# Fitting a nanobody to an acidic patch on a metallopeptidase

The surface our nanobody covered was a patch of helices and loops, rich in acidic side chains and interrupted by aromatic rings, leucine and proline. It belonged to a metallopeptidase family protein from Verrucomicrobiota. Structures and outcomes were computed rather than measured, each effect resting on a model's rating of the interface.

The target: MTFAQLTAEAEKTVTATQRKLPVELREKAVALPVAYHDWPSDEILGEEFEPDILGMFVGDPHGMATGDNNAVPAHVLLFLENIYDFAEGDAAVFREEVRITYLHELGHYFGWGEEELEERGLG

The starting nanobody: EVQLVESGGGLVQPGGSLTLSCAASGFTIRPNFMAWYRQAPGKKRELVAYINGRGSANYMKSVKGRFTISRDNAKNSVYLQMNSLRAEDTAVYYCAAGYRGKGMSYWGQGTLVTVSS

Modelled complex:
């Protein structure tokens, strides 16, 4: 699949995932921007991150971002070439991994730790 | 026993070329994310280039256009073609491997590349 095709599949998957969220979380999730990249940037890789990371949450968690001083815009990054490689080129596995990765990073926006993510089936 | 063994390093003049090889044993590289790192004297080890299990490659800005990473799964090997070498490319070069999404778990011993007049 091309990067454009991966992006289209990922966007559809994220949208479907958001619609399935509990109502109290859905509006907040939809308002959180998602950026789709092929690879992590050189800046990310220079900050001790491994080149094969699948996604990343950037910015302040929810609660900090609702304040009057939003100095760091919150957003989710998805690294689609890495997710596709993780899926071994299987489209259904790719969509499932996009879902899992998105929810994991969204959990960071909600201030959830790894234990909470595991309890919600997002680990 | 899992091993990565680099070879092909040496002394080369500025503008020259070298091909580095990394032979893996004790595991199959096919499912692994493979990378080349380098460490210059007194500097932190840095990523140079990487290639995923599907053969898609990416490069750090400092080497893009001059270096090419490739893999040959049949030979269980990874290569780094280095062209237009510069003095700042002088470093010990390391081959690294990791299962995708798990980071780099295996490292070679390194091969020295010296770019000097």
């Amino acid at each position: 699949m091309t990067f454009a095709q991966l992006t289209a599949e990922a966007e559809k998957t994220v949208t479907a995932t958001q619609r399935k969220l509990p109502v109290e979380l859905r509006e907040k999730a939809v308002a959180l921007p998602v950026a789709y990249h092929d690879w992590p940037s050189d800046e990310i890789l220079g900050e001790e991150f491994e080149p094969d990371i699948l996604g990343m949450f950037v910015g302040d968690p929810h609660g900090m971002a609702t304040g009057d001083n939003n100095a760091v815009p919150a957003h989710v990054l998805l690294f689609l070439e890495n997710i596709y490689d993780f899926a071994e080129g299987d489209a259904a596995v790719f969509r499932e991994e996009v879902r899992i990765t998105y929810l994991h990073e969204l959990g960071h926006y909600f201030g959830w730790g790894e234990e909470e993510l595991e309890e919600r089936g997002l680990g | 026993e899992v091993q990565l063994v680099e070879s092909g390093g040496g002394l080369v003049q500025p503008g020259g070329s070298l091909t580095l090889s990394c032979a893996a044993s004790g595991f199959t590289i096919r499912p692994n994310f493979m990378a080349w790192y380098r460490q210059a004297p007194g500097k932190k080890r840095e990523l140079v280039a990487y290639i995923n299990g599907r053969g898609s490659a990416n490069y750090m800005k400092s080497v893009k256009g001059r270096f090419t990473i490739s893999r040959d799964n049949a030979k269980n090997s990874v290569y780094l073609q280095m062209n237009s070498l510069r003095a700042e490319d002088t470093a010990v070069y390391y081959c690294a491997a990791g299962y995708r999404g798990k980071g780099m778990s295996y490292w070679g011993q390194g091969t020295l590349v010296t770019v000097s007049s």

I numbered each chain sequentially, without an antibody scheme. Each candidate added mutations to the best binder so far, which I called the template.

## 1. N58F and R100K

Binder N58 lay against target W39, while R100 touched target F86 and formed salt bridges with D85 and E88. With both mutations engineered in, the target was predicted to find the binder a looser partner. No reliable pose emerged to explain why, and the template stayed.

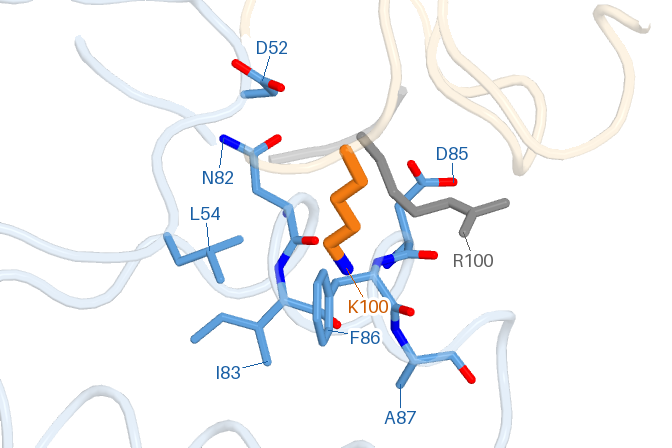
R100K overlaid on the template's pose near target D85 and F86, with the old side chain gray, the new orange and target residues blue. These views use one predicted model apiece and draw its polar contacts as dashes; only those that persist from model to model count as bonds in the text.

## 2. F33Y, S56R and M104L

Binder F33 covered target P51 and D52, S56 met target W39, and M104 leaned on P51. The annotation for this trio read: weakens predicted binding. The model could not place the binder with confidence, leaving the cause open.

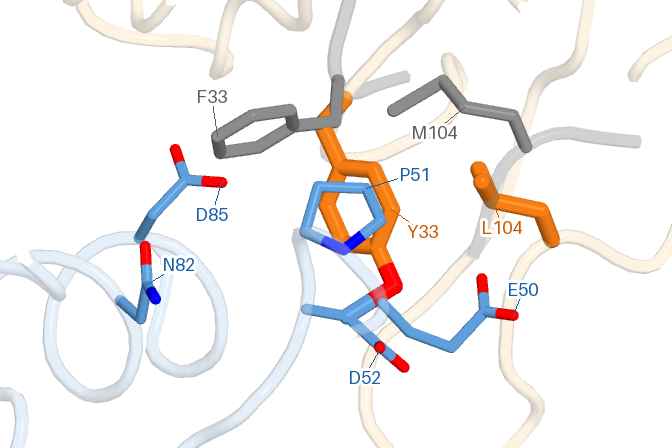
F33Y and M104L beside target E50, P51 and D52.

## 3. G53E, R54I and N58M

In CDR2, G53 and R54 made backbone hydrogen bonds to target D85; R54 also touched target Y84, and N58 target W39. Assuming the binder acquired all three mutations, the complex was expected to be less stable. Its geometry was uncertain, though a glutamate near D85 may have brought like charges together.

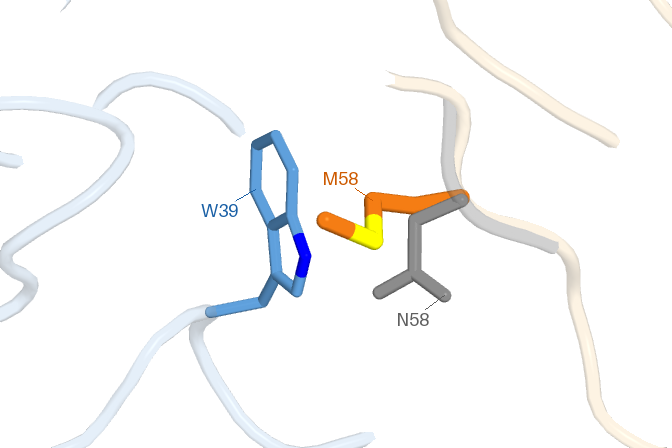
N58M overlaid on the template's pose beside target W39.

## 4. R54I, S56R and R100K

Binder R54 met target Y84 and D85, S56 touched W39, and R100 engaged D85, F86 and E88. This combination amounted to a predicted upgrade to binding, and it became the template.

I54 now packed against target Y84, D85 and E88. R56 lay along target W39 and Y84, formed a salt bridge with E81 and hydrogen-bonded to the backbone of M1. K100 kept the bridge to target E88, while binder K102 and G103 lost backbone bonds to D52. The broader CDR2 contact probably outweighed those losses, although each mutation had already appeared in a losing combination.

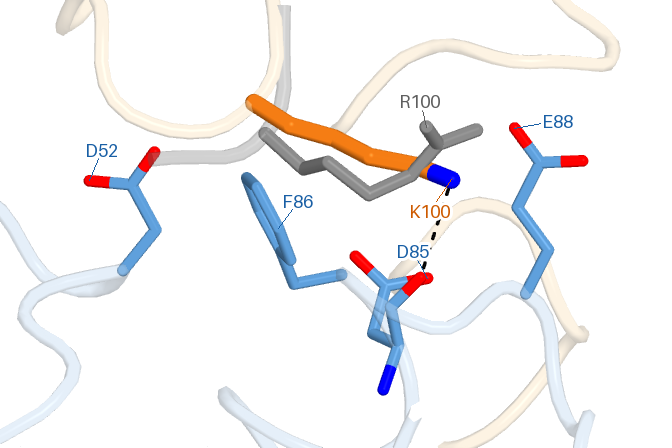
R100K among target D52, D85, F86 and E88.

## 5. Y50A and G53Y

Binder Y50 spanned target W39, L45 and P51, and G53 bonded to target D85. The takeaway for this pair: predicted binding deteriorated sharply. There was no dependable pose, but alanine plausibly left that hydrophobic patch uncovered, and tyrosine may have crowded the glycine's site.

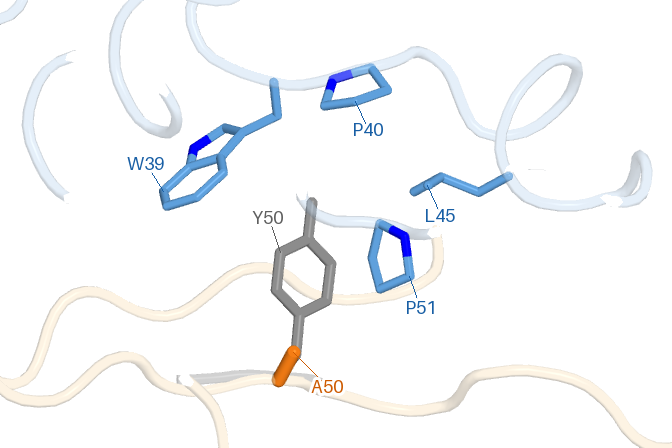
Y50A overlaid on the template's pose near target W39, L45 and P51.

## 6. I54R and M104L

Binder I54 rested on target Y84, D85 and E88, and M104 made a backbone bond to target E50. With these mutations built in, the target was expected to hold the binder more loosely. L104 touched target P51, but R54 kept only Y84, and binder R56 lost its own contact with that ring. Thinner packing around CDR2 was a likely cause.

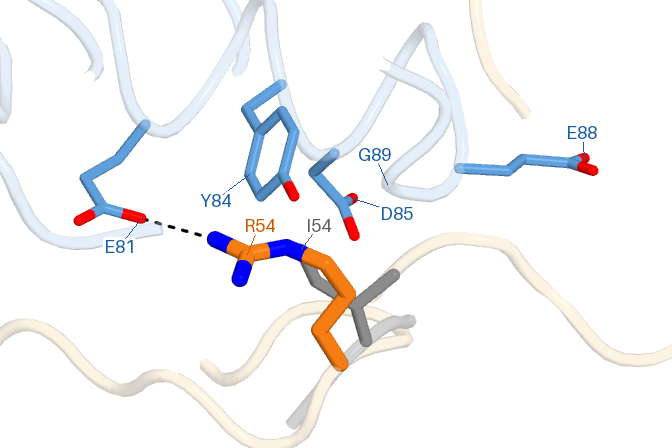
I54R beside target Y84, D85 and E88.

## 7. G53Y, R56L and Y59N

Binder G53 bonded to target D85, R56 reached M1, W39, E81 and Y84, and Y59 grazed D42. The note on this candidate read: greatly weakens modelled binding. No trustworthy pose resulted, but leucine could not supply a salt bridge to target E81, which may have contributed.

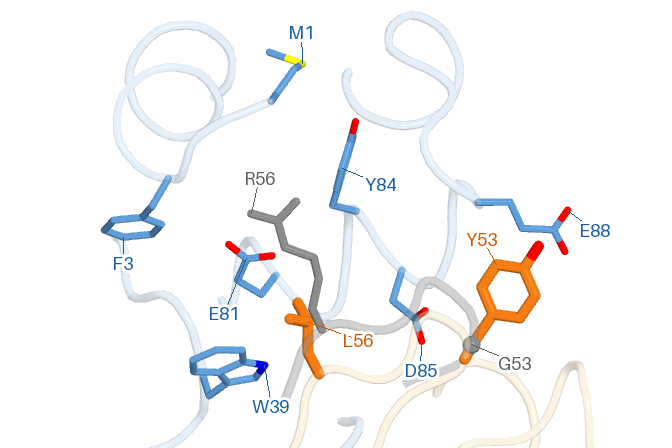
R56L and G53Y near target W39, E81, Y84 and D85.

## 8. F33Y and K102E

Binder F33 sat on target P51 and D52, and K102 only brushed D52. Once the binder acquired both mutations, the complex was predicted to be more stable, so they were carried forward. Y33 kept the same partners, and E102 just skimmed target E50. Those contacts did not explain the gain.

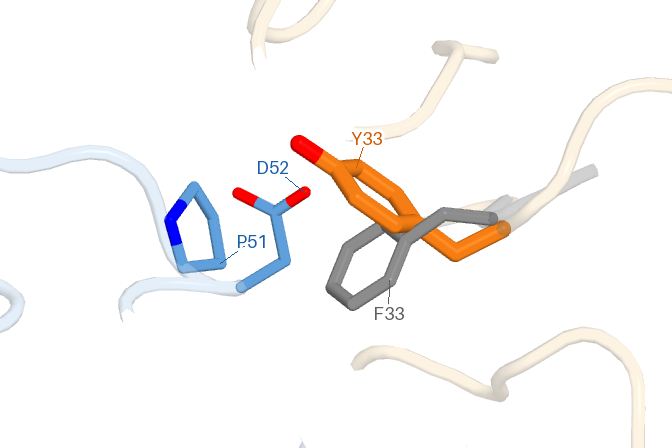
F33Y against target P51 and D52.

## 9. Y33R and N52H

Binder Y33 covered target P51 and D52, while N52 packed against target D85. This pair counted as a large predicted downgrade to binding. Without a credible pose, I could only suspect that a flat ring suited the proline better than arginine did, or that histidine fitted poorly.

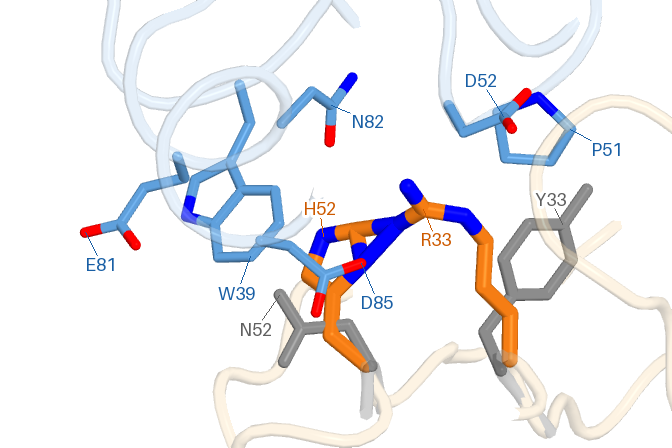
Y33R and N52H overlaid on the template's pose near target P51, D52 and D85.

## 10. G53Y and G101H

These two binder glycines made backbone hydrogen bonds to target D85 and D52, respectively. The message here: computed binding fell steeply. The binder's placement was unresolved, but where backbone approaches a target so closely, there may be little room for rings.

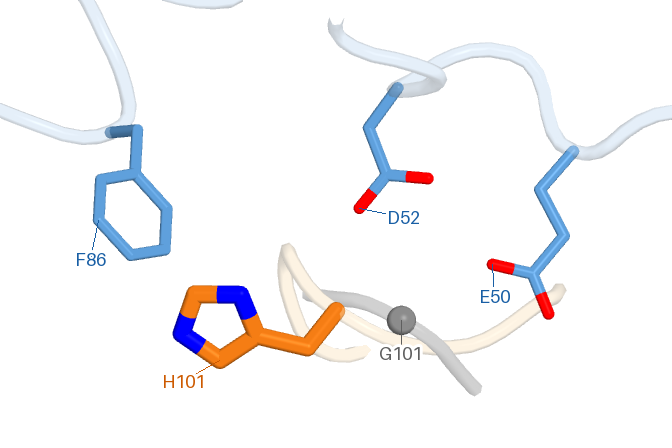
G101H overlaid on the template's pose near target E50, D52 and F86.

## 11. Y33L and N58F

Binder Y33 lay on target P51 and D52, and N58 on target W39. With both replaced, the target was predicted to find a much looser partner. Yet L33 kept both contacts, F58 added target L45, and binder M104 gained target E50 and P51. The contacts left the loss unexplained: touching more residues did not guarantee a better fit.

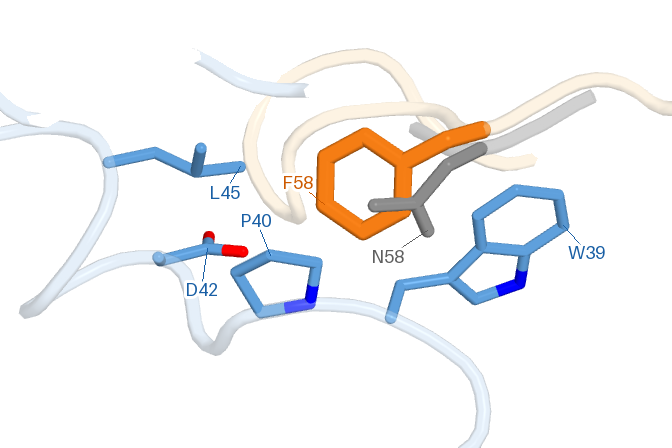
N58F beside target W39 and L45.

## 12. N32Y and I54R

Binder N32 had no lasting contact, whereas I54 packed against target Y84, D85 and E88. The annotation this time: weakens predicted binding. Y32 found no steady partner, and R54 traded target D85 for G89. Despite gains elsewhere, binder G53 lost its bond to D85 and R56 its packing on target E81 and Y84, suggesting that arginine unsettled its neighbours.

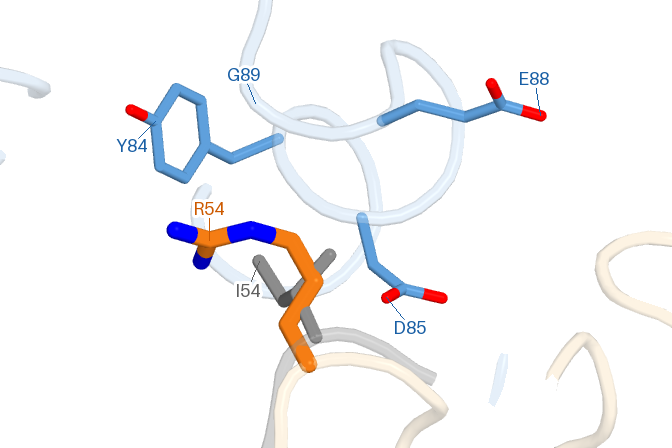
I54R among target Y84, D85, E88 and G89.

## 13. A57I, Y59K and G103L

The three original residues only grazed target W39, D42 and E50, respectively. Assuming the binder took these mutations, the modelled complex was far less stable. L103 settled against E50, I57 remained marginal and K59 had no steady contact. Meanwhile, framework M60 and K61 lost packing on target D42, and M60 on L45 too, so that edge of the interface may have lifted.

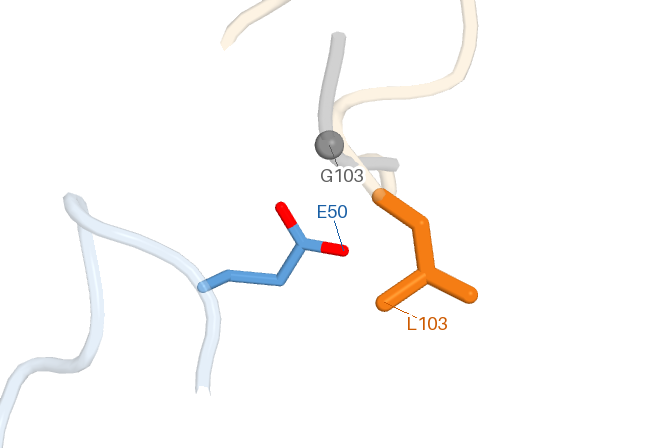
G103L beside target E50.

## 14. I54R and E102R

Binder I54 covered target Y84, D85 and E88, and E102 lightly touched target E50. Together the mutations were a major downgrade to expected binding. No convincing pose showed why, but adding positive charge against an acidic surface was evidently not enough.

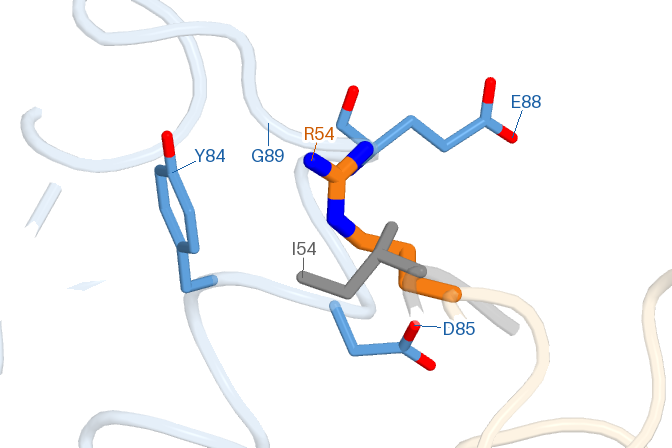
I54R near target Y84, D85 and E88.

## 15. N52T and I54R

Both binder residues touched target D85, with I54 also reaching Y84 and E88. The upshot: predicted binding deteriorated badly. The pose was again uncertain, though changing two neighbours of D85 together may have spoiled the fit around it.

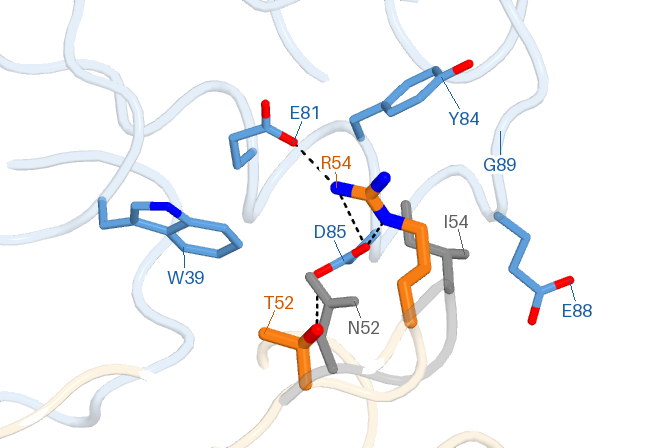
I54R and N52T near target E81, Y84, D85 and E88.

## 16. N32Y and M104L

Neither binder residue held a steady target contact in the template. With both mutations engineered in, the target was predicted to find a tighter partner, and this became the template. L104 made a backbone bond to target E50, Y32 stayed unengaged, and binder K100 lost its bond to the backbone of target D85. Those shifts hardly explained the gain, and both mutations had lost in other company.

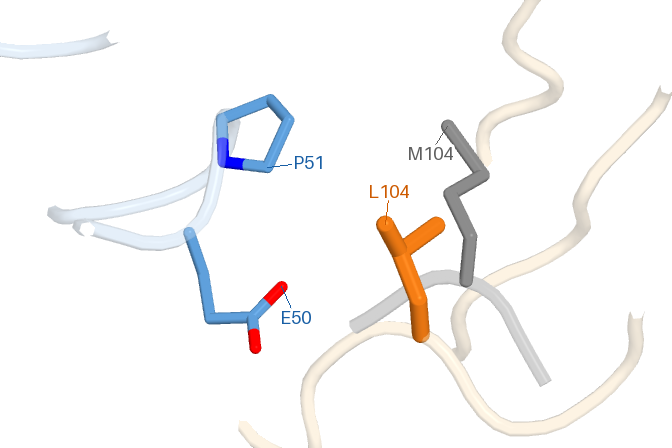
M104L beside target E50 and P51.

## What this target wanted

Candidate 16 was the overall best, carrying N32Y, F33Y, R54I, S56R, R100K, K102E and M104L. Its predicted binding was far better than the starting nanobody's, with moderate confidence in the modelled interface.

Its sequence: EVQLVESGGGLVQPGGSLTLSCAASGFTIRPYYMAWYRQAPGKKRELVAYINGIGRANYMKSVKGRFTISRDNAKNSVYLQMNSLRAEDTAVYYCAAGYKGEGLSYWGQGTLVTVSS

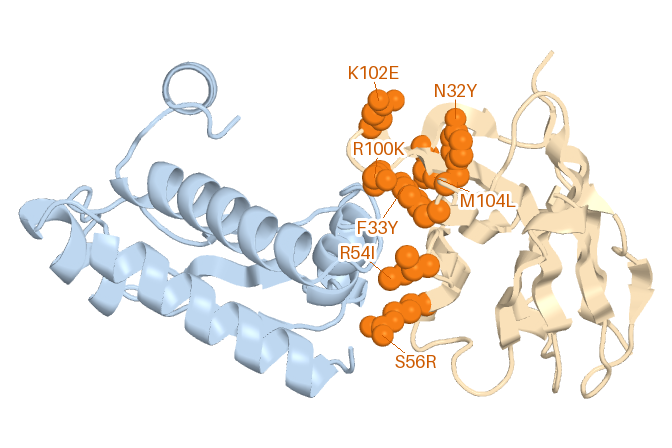
The final complex, with the target pale blue, the binder pale orange and side chains changed from the start as orange spheres.

The predictions favored an interface carried largely by CDR2. Binder I54 offered a branched hydrophobic side chain to target Y84, D85 and E88, while R56 offered a long, positive one that lay along W39 and reached E81. Aromatic rings at binder positions 33 and 50 covered target P51, and asparagines at 52 and 58 met D85 and W39. Around them, binder K100 paired with target E88, and framework L47, M60 and K61 covered target D42 and L45.

The predictions also favored keeping binder G53 and G101, whose backbones bonded to target aspartates. Since no mutation was tested alone, these preferences remained inferences. The changes to avoid appeared to be enlarging those glycines, removing the rings, replacing those asparagines, and returning arginine to position 54 once R56 was in place.